The starting design is a nanobody that sits with its CDR2 and CDR3 against a helix, two loops and nearby strands of NGG1p interacting factor NIF3, from Actinomycetes. All structures and binding outcomes here are computed, with no experiment behind them.

Target sequence: MLVIVCFVPLSHADAVRAALAGAGAGAMGAYTACSFSSSGEGRFRPEAGSTPFVGAEGQISVVDEVRVECVCPRELARAALEAMIAAHPYEEPAYHCYEALTLADLG

Starting nanobody, numbered sequentially along the chain: EVQLVESGGGLVQPGGSLRLSCAASGFTISDYGMSWVRQAPGKGLEWIGRIRTSGVLNYNPSLKSLVTISRDNSKNTLYLQMNSLRAEDTATYYCARGYRGRYPPDDFNFAYWGQGTTVTVSS

Predicted complex (target, then binder):
Amino acid sequence: MLVIVCFVPLSHADAVRAALAGAGAGAMGAYTACSFSSSGEGRFRPEAGSTPFVGAEGQISVVDEVRVECVCPRELARAALEAMIAAHPYEEPAYHCYEALTLADLG
Amino acid sequence: EVQLVESGGGLVQPGGSLRLSCAASGFTISDYGMSWVRQAPGKGLEWIGRIRTSGVLNYNPSLKSLVTISRDNSKNTLYLQMNSLRAEDTATYYCARGYRGRYPPDDFNFAYWGQGTTVTVSS
């Protein structure tokens, strides 16, 4: 089982959650579109050659972002990440996946 | 210097297919989002689609069934495959370099454009 984590500006959090759910992420028993979101700050410094959506070249930018996480079967994860990227406002979103154990995996 | 050179245009009959190429130089094509845009004679620009740095594709919904965008990183070249061409697809077709990093995909606001290649669909 994988956990998908992505960081998205508040303005696009609903779109990104919808994209993940549409690809099958967040299915848990009788529920679909399950996710958890936490509010926080995205911090970054756009460097020369970037054209930032927010902020100014060479300065630390601080934006309100949502950390969205949801479980995803390994076989659906590529499609879910591709859907998330397509819906994300940044050309290069911040995201990752990690493998997680459940009770069944802990013999 | 950044250059984009489109090729592959020409005269094609209705129902035909055509593959356009955009040879990029002065940068690595996979480092940027890359877009195709067209302009029919006497009309405004119409965004066709883009390939993201990740390889993820976005298409204009009205054209999605007619086109396929791809990229060959070893040749630093972007492609547009067009099928089932109609007279209304007659246009000049441009490739454009999009953005990288934390920048939204844009339909038309690009700093670098090719000169375009003309496709004429006519019987």

In CDR2, Arg52 forms a salt bridge with target Glu91 and hydrogen-bonds to the target backbone at Ile85 and Tyr90, while Val56 rests on the target helix at Glu82, Ile85 and Ala86. In CDR3, Gly101 and Tyr103 pair with the target backbone around Glu91, and Arg102 reaches target Glu65. Each trial mutates the best design so far, called the template.

## Trial 1: Arg52

The prediction for lysine in place of Arg52 is that binding stays about level. Lysine loses the salt bridge to target Glu91 but keeps both hydrogen bonds to the target backbone and adds another at His88. A positive group among those carbonyls may matter more than the salt bridge. The template keeps arginine.

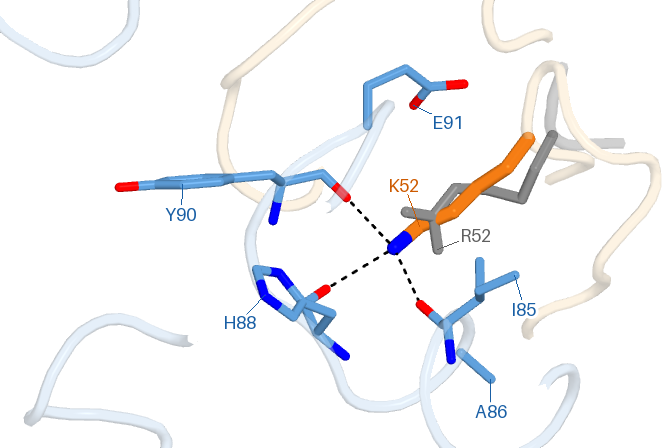
Lysine (orange) in place of Arg52 (gray), with target Ile85, His88, Tyr90 and Glu91 in blue. Here and below, any dashes link polar atoms that lie close in one sampled model; the text counts only contacts that most of the models share.

## Trial 2: Arg102

Swapped into the template, glycine in place of Arg102 severely impairs predicted binding. Arginine lies against target Phe44 and Tyr90 and pairs with Glu65. Glycine can supply neither the packing nor the charge, which probably explains why no reliable pose emerges.

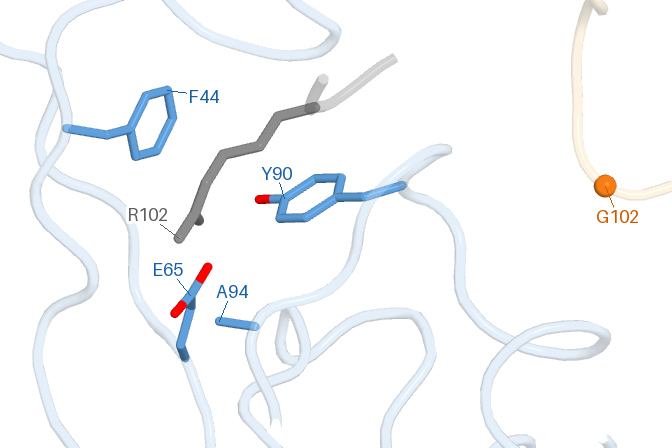
Glycine in place of Arg102, overlaid on the template's pose, near target Phe44, Glu65 and Tyr90.

## Trial 3: Gly101 and Tyr103

With histidine in place of Gly101 and proline in place of Tyr103, modelled binding is greatly reduced. Both original residues bond to the backbone of target Glu91, and the variant cannot be placed confidently. Proline lacks an amide hydrogen and histidine adds bulk, so either could disrupt that pairing.

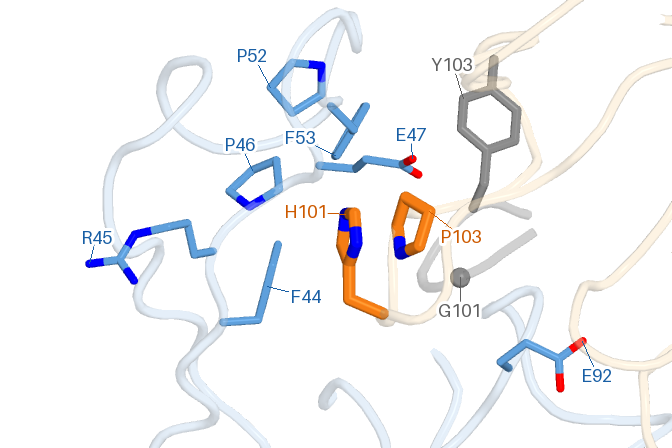
Histidine and proline in place of Gly101 and Tyr103, near target Phe44, Phe53 and Glu92.

## Trial 4: Pro104

Isoleucine in place of Pro104 is predicted to bind more tightly than the template. Packing shifts from target Phe53 to Tyr90, and binder Arg52 gains a bond to the backbone of target His88. These gains apparently outweigh the lost contacts of binder Arg102 with target Phe53 and binder Tyr103 with target Thr51. The mutation is carried forward.

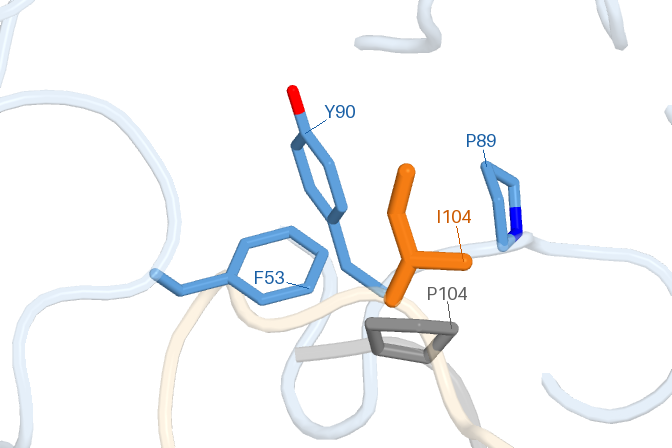
Isoleucine in place of Pro104, beside target Phe53, Pro89 and Tyr90.

## Trial 5: Arg102 and Tyr103

For glycine in place of Arg102 with phenylalanine in place of Tyr103, the computed call is that binding falls steeply. No dependable pose is found. Phenylalanine could preserve the ring contact with target Phe53, so suspicion falls on the glycine, already very costly alone.

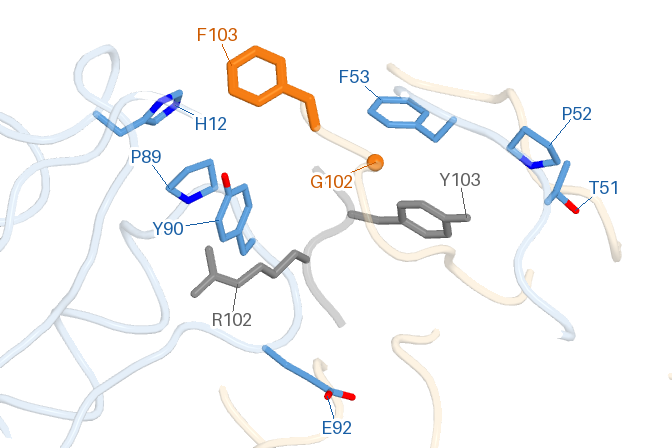
Glycine and phenylalanine in place of Arg102 and Tyr103, overlaid on the template's pose, near target Phe53 and Tyr90.

## Trial 6: Val56

Putting leucine in place of Val56 badly weakens predicted binding. Valine fits against target Glu82, Ile85 and Ala86, whereas the leucine variant has no convincing placement. Both are hydrophobic, so the helix may simply leave no room for a longer side chain.

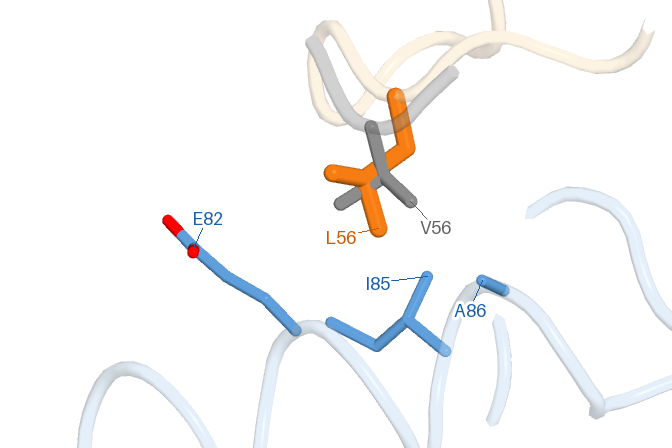
Leucine in place of Val56, by target Glu82, Ile85 and Ala86.

## Trial 7: Leu57 and Tyr103

With isoleucine in place of Leu57 and alanine in place of Tyr103, expected binding improves. Alanine keeps the backbone bond to target Glu91 and meets Thr51 instead of Phe53, so the ring seems dispensable. Position 57 gives up a glancing contact with target Ala86, while binder Arg100 gains contacts with target Ser50 and Thr51. Both mutations join the template, their separate contributions unknown.

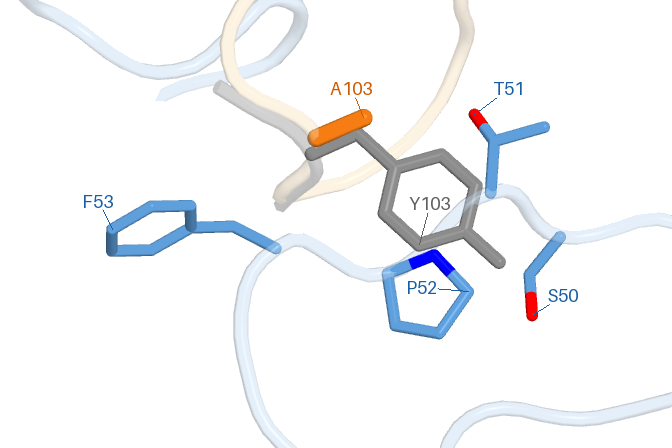
Alanine in place of Tyr103, beside target Ser50, Thr51, Pro52 and Phe53.

## Trial 8: Val56 and Tyr99

Threonine in place of Val56 with valine in place of Tyr99 is modelled as far looser than the template. No pose is trustworthy. Threonine puts a hydroxyl where valine packs against the target helix, a plausible cost, though losing the tyrosine's light touch on target Thr51 and Glu91 could contribute.

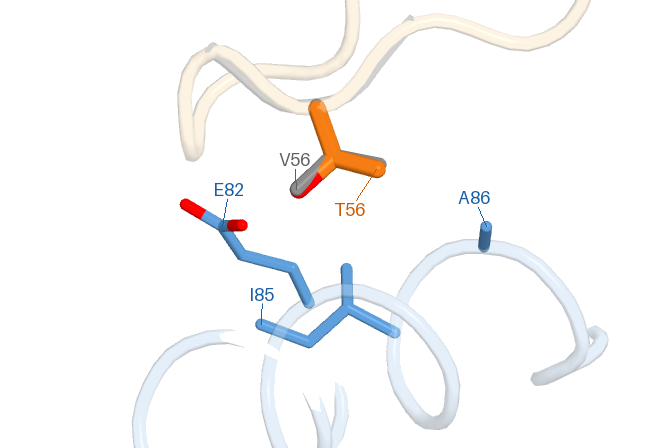
Threonine in place of Val56, by target Glu82, Ile85 and Ala86.

## Trial 9: Arg50 and Gly101

The prediction for histidine in place of Arg50 and tyrosine in place of Gly101 is that binding drops sharply. Histidine gains a hydrogen bond to target Glu91, but tyrosine trades glycine's bonds with target Glu91 and Glu92 for packing on Ser50. Binder Arg52 also loses its salt bridge. The ring may be prying the paired backbones apart.

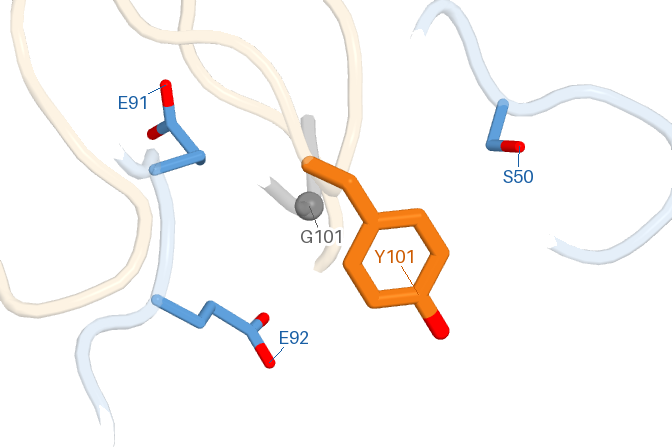
Tyrosine in place of Gly101, near target Ser50, Glu91 and Glu92.

## Trial 10: Val56 and Tyr99

Introduced together, isoleucine in place of Val56 and asparagine in place of Tyr99 greatly impair computed binding. The nanobody finds no clear seat. Isoleucine might crowd the target helix that valine fits, but its effect cannot be separated from losing the tyrosine, which grazes target Thr51 and Glu91.

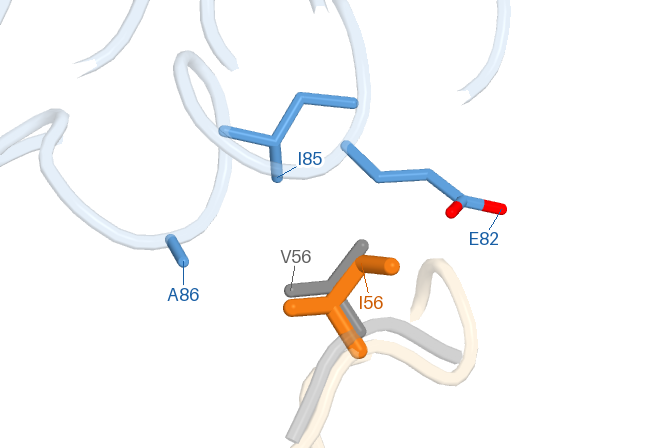
Isoleucine in place of Val56, by target Glu82, Ile85 and Ala86.

## Trial 11: Gly33

With histidine in place of Gly33, predicted binding is much reduced. This CDR1 glycine only brushes target Glu91, and the variant has no reliable pose, so contacts explain little. There may be no space for a side chain here.

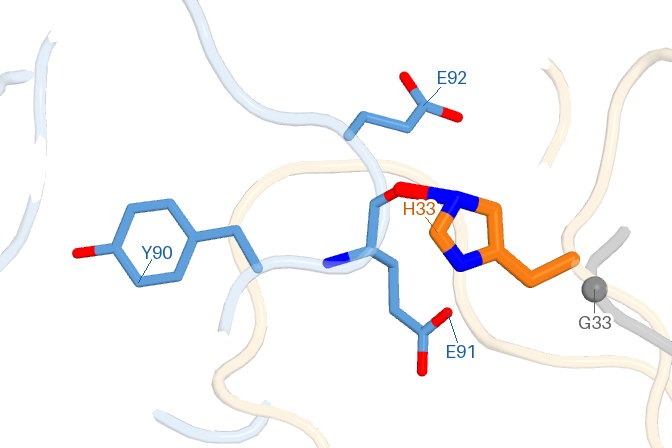
Histidine in place of Gly33, near target Tyr90, Glu91 and Glu92.

## Trial 12: Ala103 and Pro105

Valine in place of Ala103 with isoleucine in place of Pro105 is modelled as tighter than the template. Valine retains alanine's contacts with target Thr51 and Glu91. Isoleucine still leans on Glu91 and adds a backbone bond to target Pro89, plausibly through the amide hydrogen that proline lacks. Although binder Gly101 loses its bond to Glu91, both mutations are carried forward.

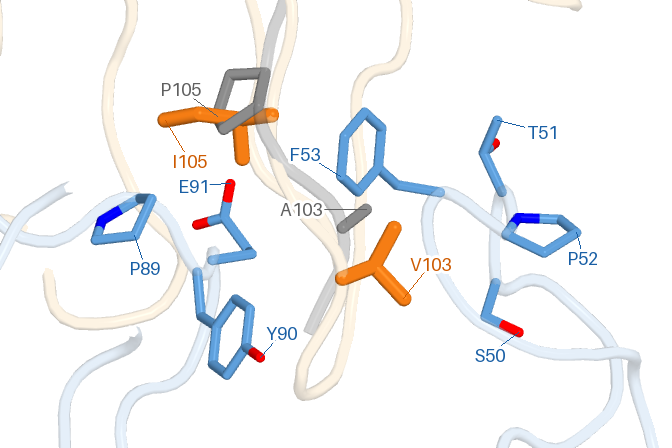
Valine and isoleucine in place of Ala103 and Pro105, near target Thr51, Pro89 and Glu91.

## Trial 13: Arg52 and Val56

For leucine in place of Arg52 and isoleucine in place of Val56, the computed call is that binding is far down. The complex is left uncertain. Leucine cannot reproduce arginine's hydrogen bonds or its salt bridge to target Glu91, and isoleucine may again crowd the helix.

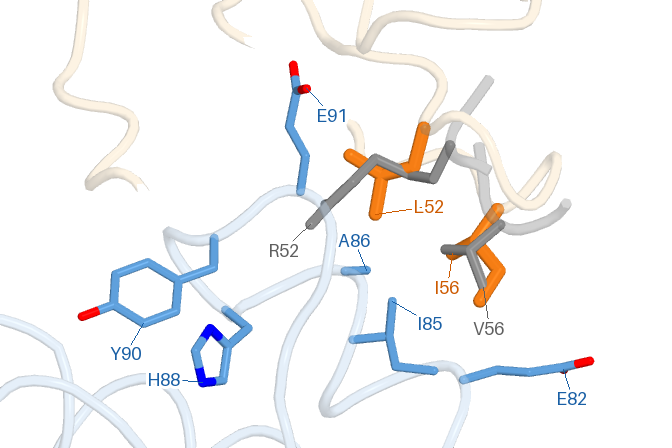
Leucine and isoleucine in place of Arg52 and Val56, near target Ile85, Ala86 and Glu91.

## Trial 14: Arg102

Swapped into the template, tyrosine in place of Arg102 strongly impairs predicted binding. The ring keeps contact with target Phe44 and Tyr90 and adds Pro93 and Ala94, but offers Glu65 a hydrogen bond instead of a salt bridge. Extra packing apparently cannot replace the charge.

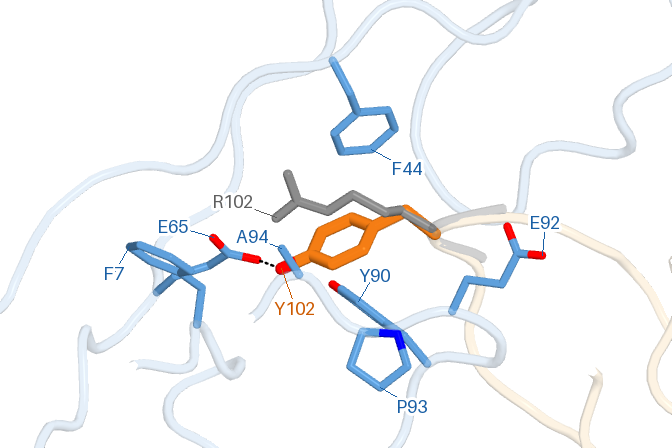
Tyrosine in place of Arg102, among target Phe44, Glu65, Tyr90, Pro93 and Ala94.

## Trial 15: Asn58 and Gly101

With phenylalanine in place of Asn58 and asparagine in place of Gly101, expected binding is greatly reduced. No credible pose remains. Phenylalanine cannot make the original side chain's hydrogen bond to the backbone of target Ala86, and bulk at position 101 may disturb its bonds to target Glu92.

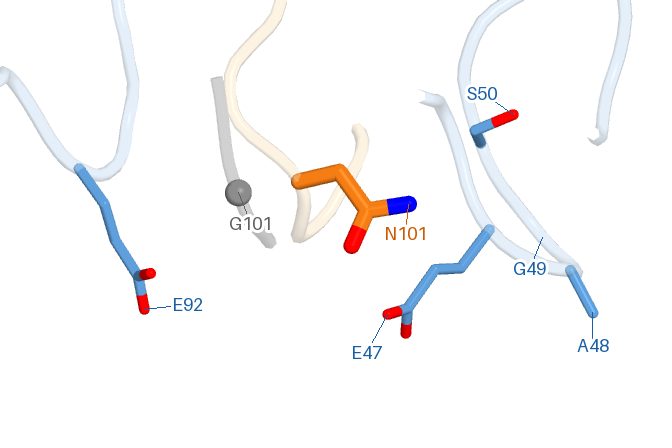
Asparagine in place of Gly101, near target Gly49, Ser50 and Glu92.

## Trial 16: Arg52 and Thr53

Histidine in place of Arg52 with lysine in place of Thr53 is predicted to be far looser than the template. Histidine keeps only the packing on target Ile85, and position 53 loses its backbone bond to target Glu91. New salt bridges from binder Lys53 and Arg100 to target Glu92 seem to be poor compensation.

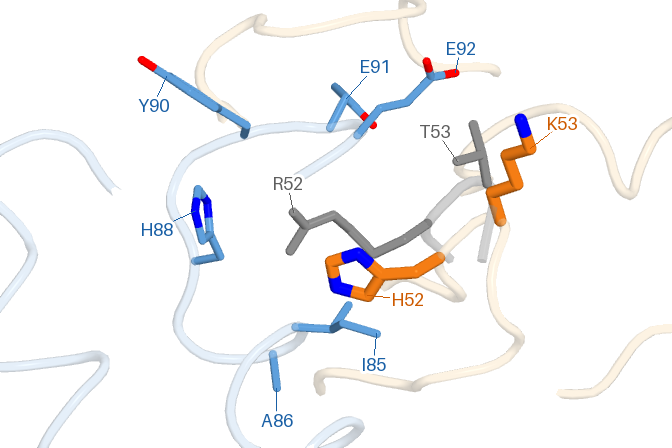
Histidine and lysine in place of Arg52 and Thr53, near target Ile85, Glu91 and Glu92.

## Trial 17: Tyr32 and Arg100

The prediction for arginine in place of Tyr32 and proline in place of Arg100 is that binding falls heavily. Both original residues touch target Gly49, the tyrosine only faintly, and their replacements merely skim the surface. The larger cost is probably indirect, as binder Arg52 and Thr53 lose their salt bridge and hydrogen bond to target Glu91.

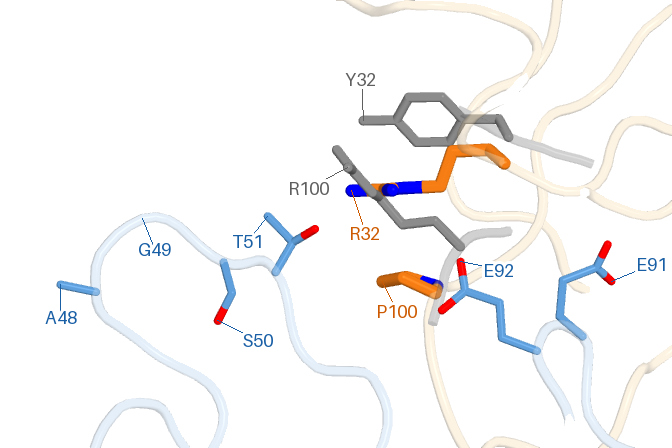
Arginine and proline in place of Tyr32 and Arg100, near target Gly49, Thr51, Glu91 and Glu92.

## What the target wants

The best design carries Ile57, Val103, Ile104 and Ile105. Its predicted binding is far better than that of the start, with moderate confidence in the modelled interface.

Final sequence: EVQLVESGGGLVQPGGSLRLSCAASGFTISDYGMSWVRQAPGKGLEWIGRIRTSGVINYNPSLKSLVTISRDNSKNTLYLQMNSLRAEDTATYYCARGYRGRVIIDDFNFAYWGQGTTVTVSS

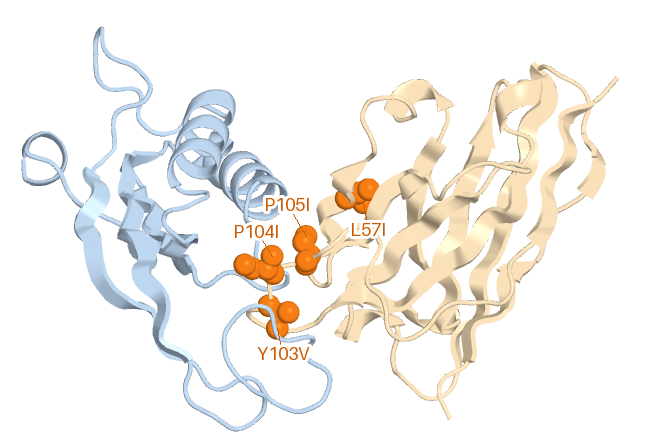
The final complex, target pale blue and binder pale orange, with side chains that differ from the start as orange spheres.

The predictions favor two long, positive side chains on the binder. Position 52 bonds to the target backbone at Ile85, His88 and Tyr90, where lysine does about as well as arginine. Arg102 combines packing on target Phe44 and Tyr90 with a salt bridge to Glu65. Around these, they favor a compact valine at 56 against the helix, and a CDR3 whose backbone pairs with target Pro89, Glu91 and Glu92, with aliphatic side chains at 103 to 105.

They argue against removing either positive charge, enlarging binder Val56 or making it polar, and adding bulk at binder Gly33 or Gly101. The warnings about position 52, position 101 and polarity at 56 are less certain, because they rest on paired mutations.